# Antibody Fv substitutions against a Clostridium PAS fold protein

Target, a PAS fold protein from Clostridium: MSNITALRGIKELPFIVANDDVIVEVSQQFLDMTEFTVEDFKNKNIVELFRVLRVGPGVSYENIDDTTDYFLFTKSFEVKFVNIKVTGDIQEKVYVF

Starting Fv, numbered sequentially along its heavy (H:) and light (L:) chains: VH: QVQLQESGAEVMKPGASVKISCKATGYTFTKYFIEWVKQRPGHGLEWIGEIDPKYGLIYYNEKFKGKATFTADTSSNTAYMQLSSLTSEDSAVYYCARDGNVFDYWGQGTTLTVSS VL: DIELTQSPATLSVTPGDSVSLSCRASQSVEIDYHWYQQKSHESPRLLIKYVSERQSGIPSRFSGSGSGTDFTLSINSVETEDFGMYFCQQLGYELFTFGGGTKLEIK

This is the structural model for those sequences.
């Protein structure tokens, strides 16, 4: 079973899905965690998402290390620490926060 | 060794346009935004805007919309800023900087003098 | 408007003195505040990121602190190479803003 397919069935996770680096799906849990709206992310490039959330350390969204504690800033500028897992390929890539 | 090399000083007449280059070496050009910053004597540093070289995504400080235009050439690892309709207020040193979540490496600066 | 106010505008000190430079923000972006040094005729250099994290290669006499909208750069025992301009910076998702700067000069 594809990790992408399993993650699409799990409504409890903060995730996003990108096709060719364009965001096509944003989970409600991700919107709740970040305090942004679907309009802020859907149909935007993944680079814009990482920029808006100021994801760190580093800016290498292409080489996410699932052992690294990343941080991001919510719309109210709260810091959240996350472990980002990336599965799939460029045609359909899933980022779980 | 990360390096940003800007083009040389320019002396321009009012109303002209100028294009400043910023050549990146020592890192993967497409993985970092390039930032542009203006510095006039006595005015400190002003953020002009930024470009993502991979996708050409561009964000301008509203103050500089219509004044500055960004491009990037991934085949030469070079970012460009064009300044149009030059006035004496455009006389400044212009920096490019790499954005690794902070402006961690800066170019040497390009001095622009606009004189009538 | 988002503003960063740095004070004082000028600090005159003798090498060996310890100093504190203030940066006050009109809006908080939590920890997305950074400090740069600019010596005469040079480009800016990143000193401190995220309020208190020293950039690699920066001497330990430089430290940052603060919270909310009030931030401080401290230089413990100023050395002759430390004279120059210091800028604070606020990042975020909309507008990147620099403070007006503090000039550190020899007394």

All structures here are predicted, and the binding outcomes are computed from them rather than measured.

## H:threonine 30 to tyrosine, H:phenylalanine 33 to leucine, L:tyrosine 93 to phenylalanine

This variant is expected to be a much weaker binder than the starting design and is set aside. Originally, H:Thr30 grazes target Tyr61, H:Phe33 rests on helical Val47 and Arg51, and L:Tyr93 meets Phe36, Val52, Lys75 and Phe77. No reliable complex emerges, leaving the responsible substitution unknown.

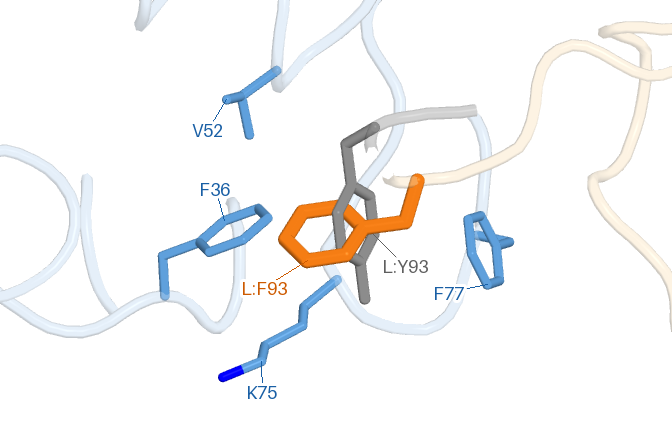
L:tyrosine 93 to phenylalanine beside target Phe36, Val52, Lys75 and Phe77, with the old side chain gray, the new one orange and target residues blue. These views use one predicted model apiece and draw its polar contacts as dashes; some don't hold up in repeat predictions, and the text doesn't count them.

## L:isoleucine 31 to phenylalanine

The substitution is predicted to boost binding, giving a new best design. In CDR-L1, isoleucine packs only against target Phe73, whereas phenylalanine also reaches Phe71 and Val79. The larger ring probably covers these hydrophobic strand residues more fully.

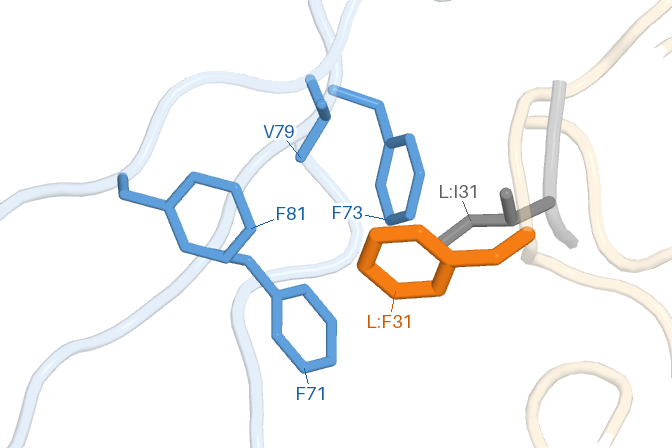
L:isoleucine 31 to phenylalanine with target Phe71, Phe73, Val79 and Phe81.

## H:asparagine 101 to histidine, L:glutamate 30 to arginine, L:aspartate 32 to glutamine

Predicted binding is sharply diminished relative to the best design so far, which stands. Beforehand, H:Asn101 hydrogen-bonds to target Arg54 and the Val55 backbone, L:Glu30 lies against Phe73, Glu78 and Val79, and L:Asp32 forms a salt bridge with Arg54. The variant's placement is uncertain, but altering both partners of Arg54 is a plausible cause.

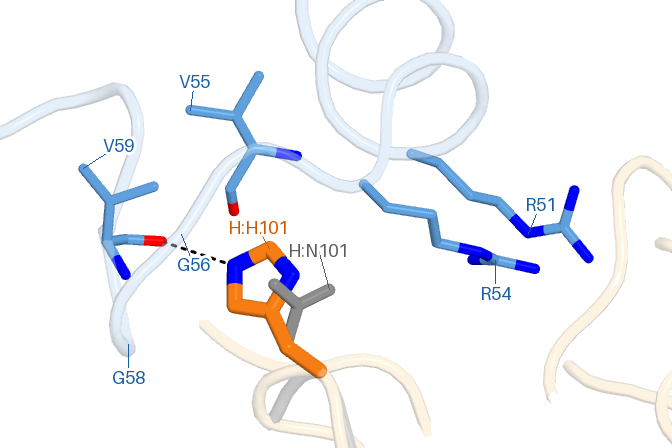
H:asparagine 101 to histidine with target Arg51, Arg54, Val55 and Gly56.

## H:glycine 100 to arginine, L:glycine 92 to arginine, L:tyrosine 93 to arginine

A far weaker binder is expected, and the arginines are dropped. H:Gly100 originally skims target Gly58 and Val59, while L:Gly92 and L:Tyr93 adjoin Phe77. The model cannot settle on a complex, perhaps because bulky cations crowd a site already bearing target Arg51 and Arg54.

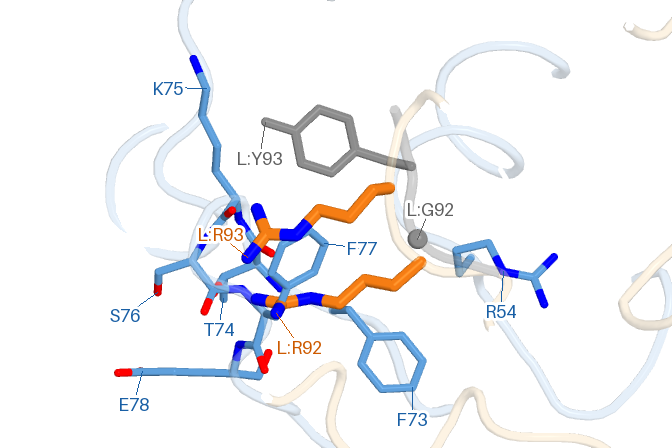
L:glycine 92 and L:tyrosine 93 to arginine, overlaid on the earlier pose near target Arg54, Phe73, Lys75 and Phe77.

## H:asparagine 101 to glycine

Alone, this substitution is predicted to diminish binding greatly, so asparagine stays. Glycine removes the CDR-H3 amide that hydrogen-bonds to the target loop at Arg54 and Val55, and it may loosen the backbone. No dependable binding mode remains, suggesting that the asparagine anchors the interface.

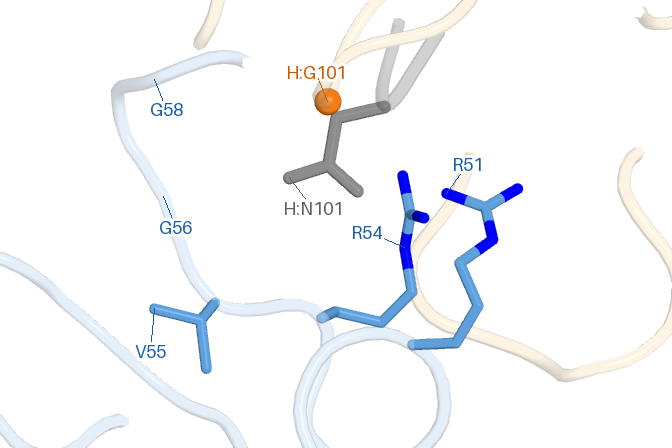
H:asparagine 101 to glycine with target Arg54, Val55, Gly56 and Gly58.

## H:aspartate 99 to asparagine, H:asparagine 101 to glycine, L:glutamate 30 to glutamine

This combination is expected to bind much more weakly and is discarded. It removes the charge that pairs H:Asp99 with target Arg51 and neutralizes L:Glu30 beside Phe73 and Val79. The complex is unresolved, but H:Gly101 does that by itself, so the other substitutions cannot be judged.

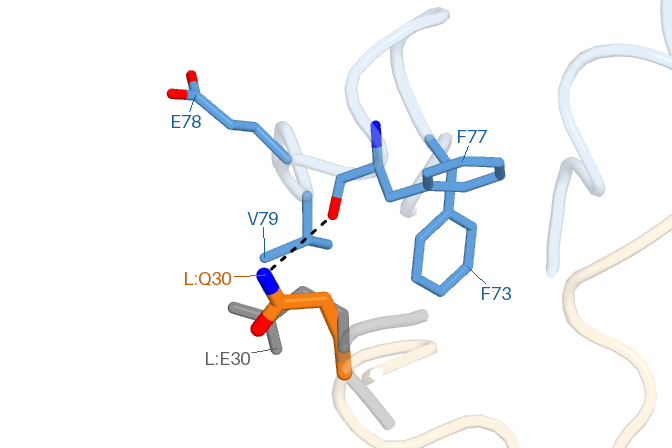
L:glutamate 30 to glutamine with target Phe73, Phe77, Glu78 and Val79.

## L:valine 29 to isoleucine, L:phenylalanine 31 to valine, L:aspartate 32 to methionine

These CDR-L1 substitutions are predicted to diminish binding severely and are not kept. L:Val29 originally sits against target Phe77. Although no trustworthy structure results, valine offers the target strands less surface than L:Phe31, and methionine cannot replace the salt bridge from L:Asp32 to Arg54.

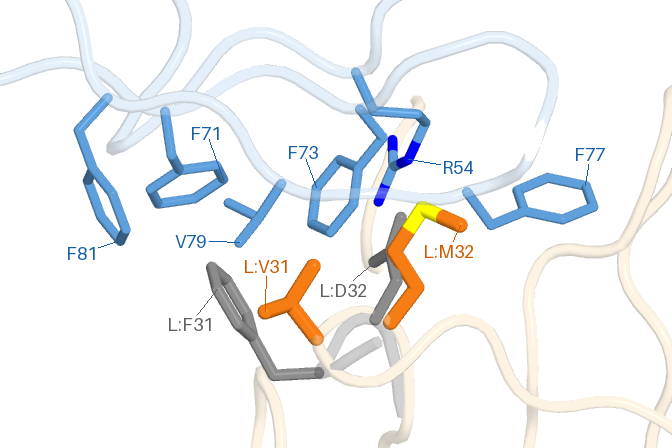
L:phenylalanine 31 to valine and L:aspartate 32 to methionine, overlaid on the earlier pose near target Arg54, Phe71, Phe73 and Val79.

## H:phenylalanine 33 to isoleucine, L:serine 28 to valine, L:tyrosine 93 to phenylalanine

The variant is expected to be a weaker binder, leaving the best design unchanged. H:Ile33 keeps target Arg51 but loses Val47, L:Val28 only brushes Ser76 and Phe77, and L:Phe93 preserves tyrosine's packing while adding Lys75. Elsewhere, L:Glu30 gains backbone hydrogen bonds, but H:Leu57 leaves Val47, H:Tyr55 stops packing against Asp21, and H:Asn101 loses a bond to Arg54. Reduced heavy-chain coverage may explain the decline.

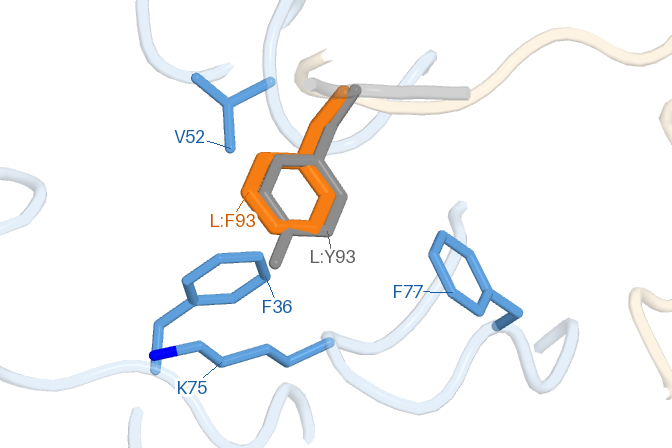
L:tyrosine 93 to phenylalanine with target Phe36, Val52, Lys75 and Phe77.

## H:lysine 31 to histidine, H:leucine 57 to isoleucine, L:glutamate 94 to aspartate

Together these are predicted to boost binding, and all are carried forward. H:His31 packs against target Glu62, which lysine only grazes. H:Ile57 retains leucine's contacts with Asn45, Val47 and Glu48, and neither acid at L:94 engages the target consistently. The histidine contact may help, though its effect is not isolated.

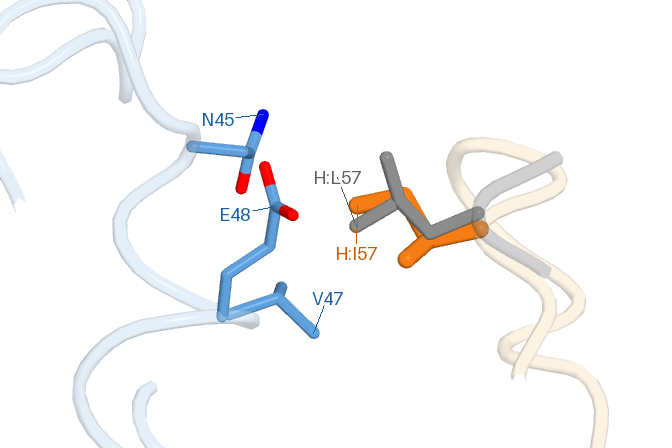
H:leucine 57 to isoleucine with target Asn45, Val47 and Glu48.

## L:glycine 92 to leucine

Leucine is predicted to diminish binding, so glycine remains. The new CDR-L3 side chain packs against target Phe77, which glycine scarcely reaches, but neighboring L:Leu91 loses its backbone hydrogen bond to Arg54. The added bulk may shift the loop at a cost exceeding the packing gain.

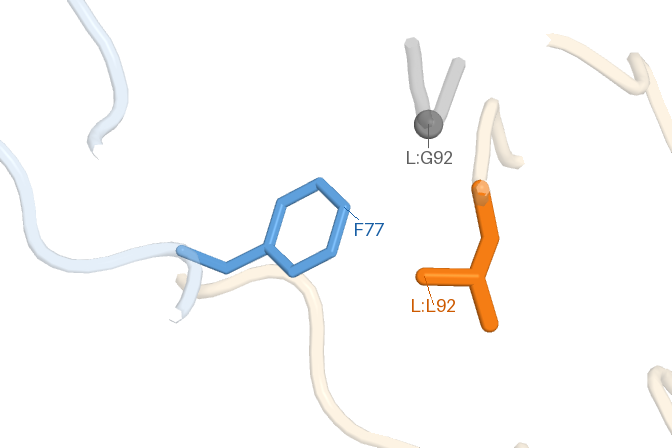
L:glycine 92 to leucine with target Phe77.

## L:phenylalanine 96 to tyrosine

This variant is expected to be a stronger binder and becomes the best design so far. Phenylalanine in CDR-L3 packs against target Arg51, whereas tyrosine only lightly touches Arg51 and Arg54, and H:Asn101 loses a hydrogen bond to Arg54. These contacts do not explain the gain.

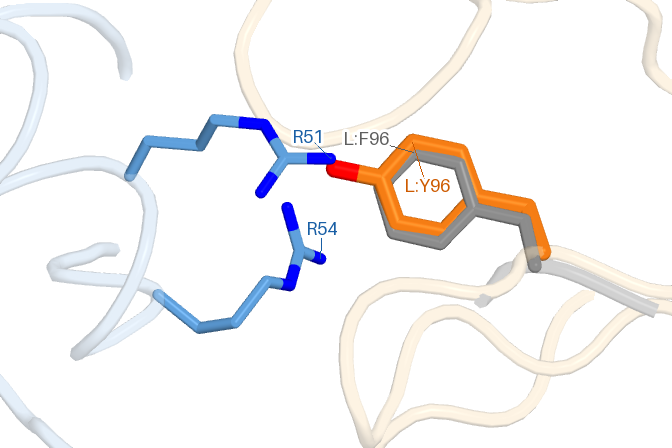
L:phenylalanine 96 to tyrosine with target Arg51 and Arg54.

## L:phenylalanine 31 to tyrosine, L:glycine 92 to histidine, L:tyrosine 93 to glutamate

Binding is predicted to fall steeply, and none is retained. Previously, L:Phe31 covers target Phe71, Phe73, Val79 and Phe81, with L:Gly92 and L:Tyr93 beside Phe77. Polar groups and charge may suit this greasy surface poorly, but without a credible complex that remains conjecture.

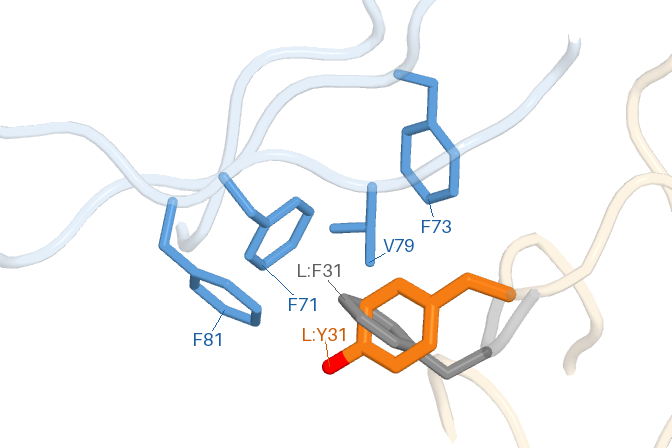
L:phenylalanine 31 to tyrosine with target Phe71, Phe73, Val79 and Phe81.

## L:glycine 92 to leucine, alongside L:Tyr96

In this background, too, a weaker binder is expected, and glycine is kept. Leucine again gains target Phe77 while L:Leu91 loses its backbone bond to Arg54. New hydrogen bonds from H:Asn101 to Arg54 apparently do not compensate, reinforcing the inference that CDR-L3 needs glycine's compactness or flexibility.

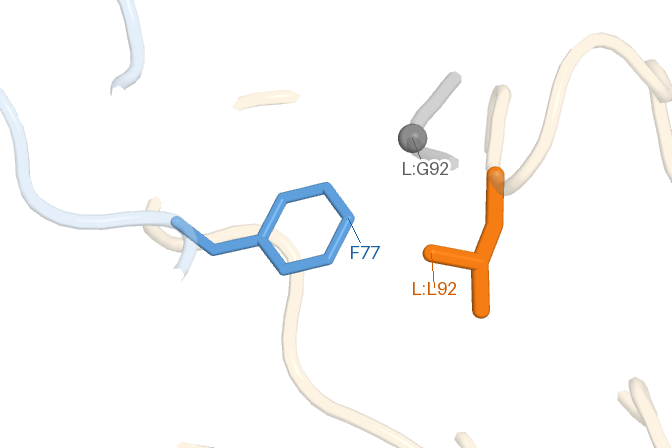
L:glycine 92 to leucine with target Phe77.

## H:aspartate 52 to tyrosine, H:glycine 100 to aspartate, L:tyrosine 93 to histidine

The set is predicted to boost binding and is adopted. H:Tyr52 keeps target Val47 and adds Tyr61. H:Asp100 packs against Val59 and hydrogen-bonds to its backbone, where glycine makes only glancing contact.

At L:93, tyrosine by now packs only against target Phe77. Histidine also meets Phe36, Val52, Phe73 and Lys75, and hydrogen-bonds to the Val52 and Thr74 backbones, while its own backbone bonds to Arg51. A compact polar ring seems suited to this junction of helix and strand, although no substitution can be credited alone.

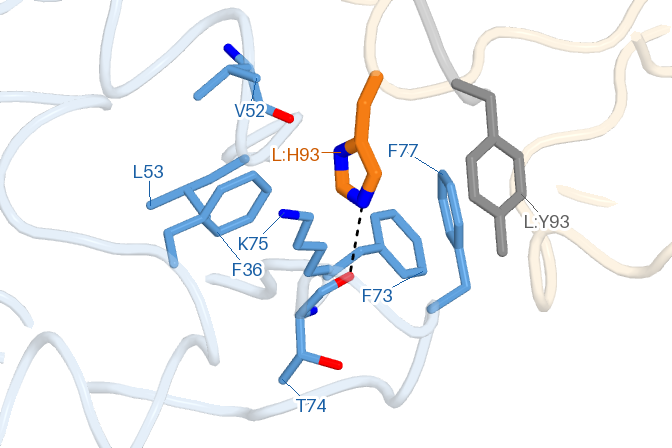
L:tyrosine 93 to histidine with target Phe36, Val52, Phe73, Thr74, Lys75 and Phe77.

## L:valine 29 to isoleucine, L:glutamate 30 to arginine, L:phenylalanine 31 to valine

Predicted binding diminishes, and the best design so far holds. L:Ile29 maintains contact with target Phe77, and L:Arg30 trades Phe73 for Phe77 and a salt bridge with Glu78. L:Val31 retains Phe73 but gives up Phe71 and Val79, a loss that probably outweighs the new charge pair.

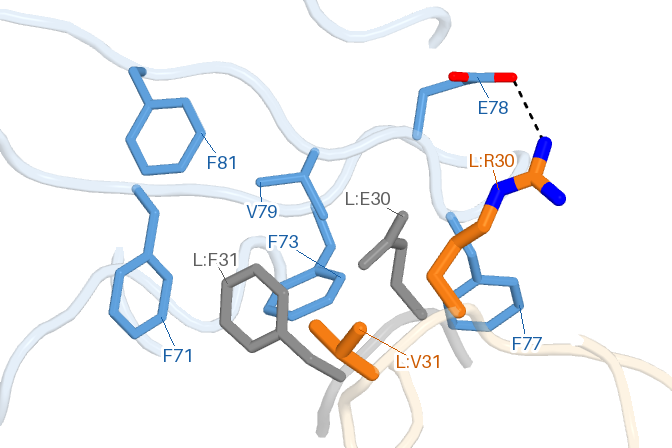
L:glutamate 30 to arginine and L:phenylalanine 31 to valine with target Phe71, Phe73, Phe77, Glu78 and Val79.

## H:histidine 31 to glutamine

Binding is predicted to be essentially unchanged, and histidine stays. Both side chains pack against target Glu62, suggesting that this CDR-H1 contact does not require a ring. Elsewhere, L:Phe31 gains Phe81 and L:Tyr96 bonds to Arg54, while H:Asp100 stops packing against Val59.

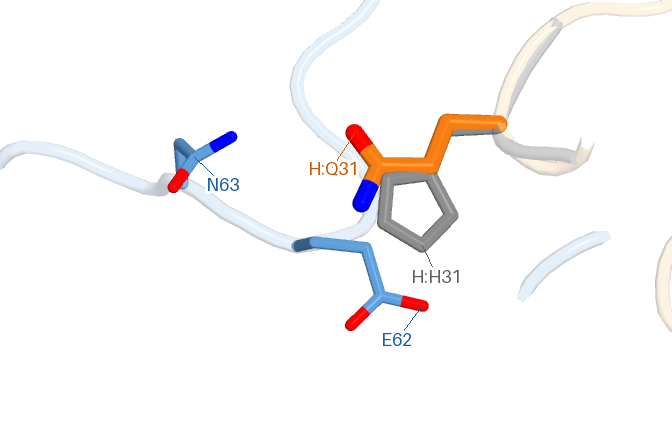
H:histidine 31 to glutamine with target Glu62 and Asn63.

## The best design and what the target favors

The best design carries H:His31, H:Tyr52, H:Ile57, H:Asp100, L:Phe31, L:His93, L:Asp94 and L:Tyr96. Its interface is confidently modelled, and it is expected to be a far stronger binder than the starting Fv.

Final sequence: VH: QVQLQESGAEVMKPGASVKISCKATGYTFTHYFIEWVKQRPGHGLEWIGEIYPKYGIIYYNEKFKGKATFTADTSSNTAYMQLSSLTSEDSAVYYCARDDNVFDYWGQGTTLTVSS VL: DIELTQSPATLSVTPGDSVSLSCRASQSVEFDYHWYQQKSHESPRLLIKYVSERQSGIPSRFSGSGSGTDFTLSINSVETEDFGMYFCQQLGHDLYTFGGGTKLEIK

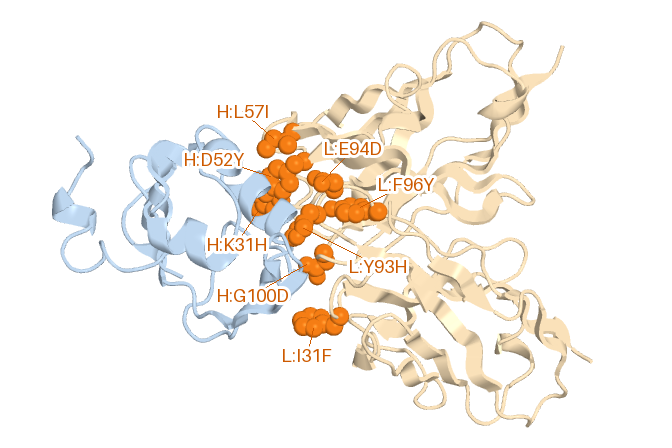
The final complex, with the target pale blue, the binder pale orange and side chains differing from the start as orange spheres.

The predictions favor aromatic coverage of the target's hydrophobic surfaces: L:Phe31 on the strands at Phe71, Phe73 and Val79, and H:Phe33, H:Tyr52 and H:Tyr55 around helical Val47. The target's arginines are met by acidic and polar partners, with H:Glu50 at Arg51, and L:Asp32, H:Asn101 and the L:Leu91 backbone at Arg54. L:His93 and H:Asp100 add hydrogen bonds to the target backbone, though their support comes only from a combined variant. Tyrosine is preferred to phenylalanine at L:96, for unclear reasons.

The clearest changes to avoid are glycine at H:101 and leucine at L:92. With less certainty, the predictions also disfavor shrinking L:Phe31 or H:Phe33, removing the charge of L:Asp32, and clustering arginines in the CDR3 loops.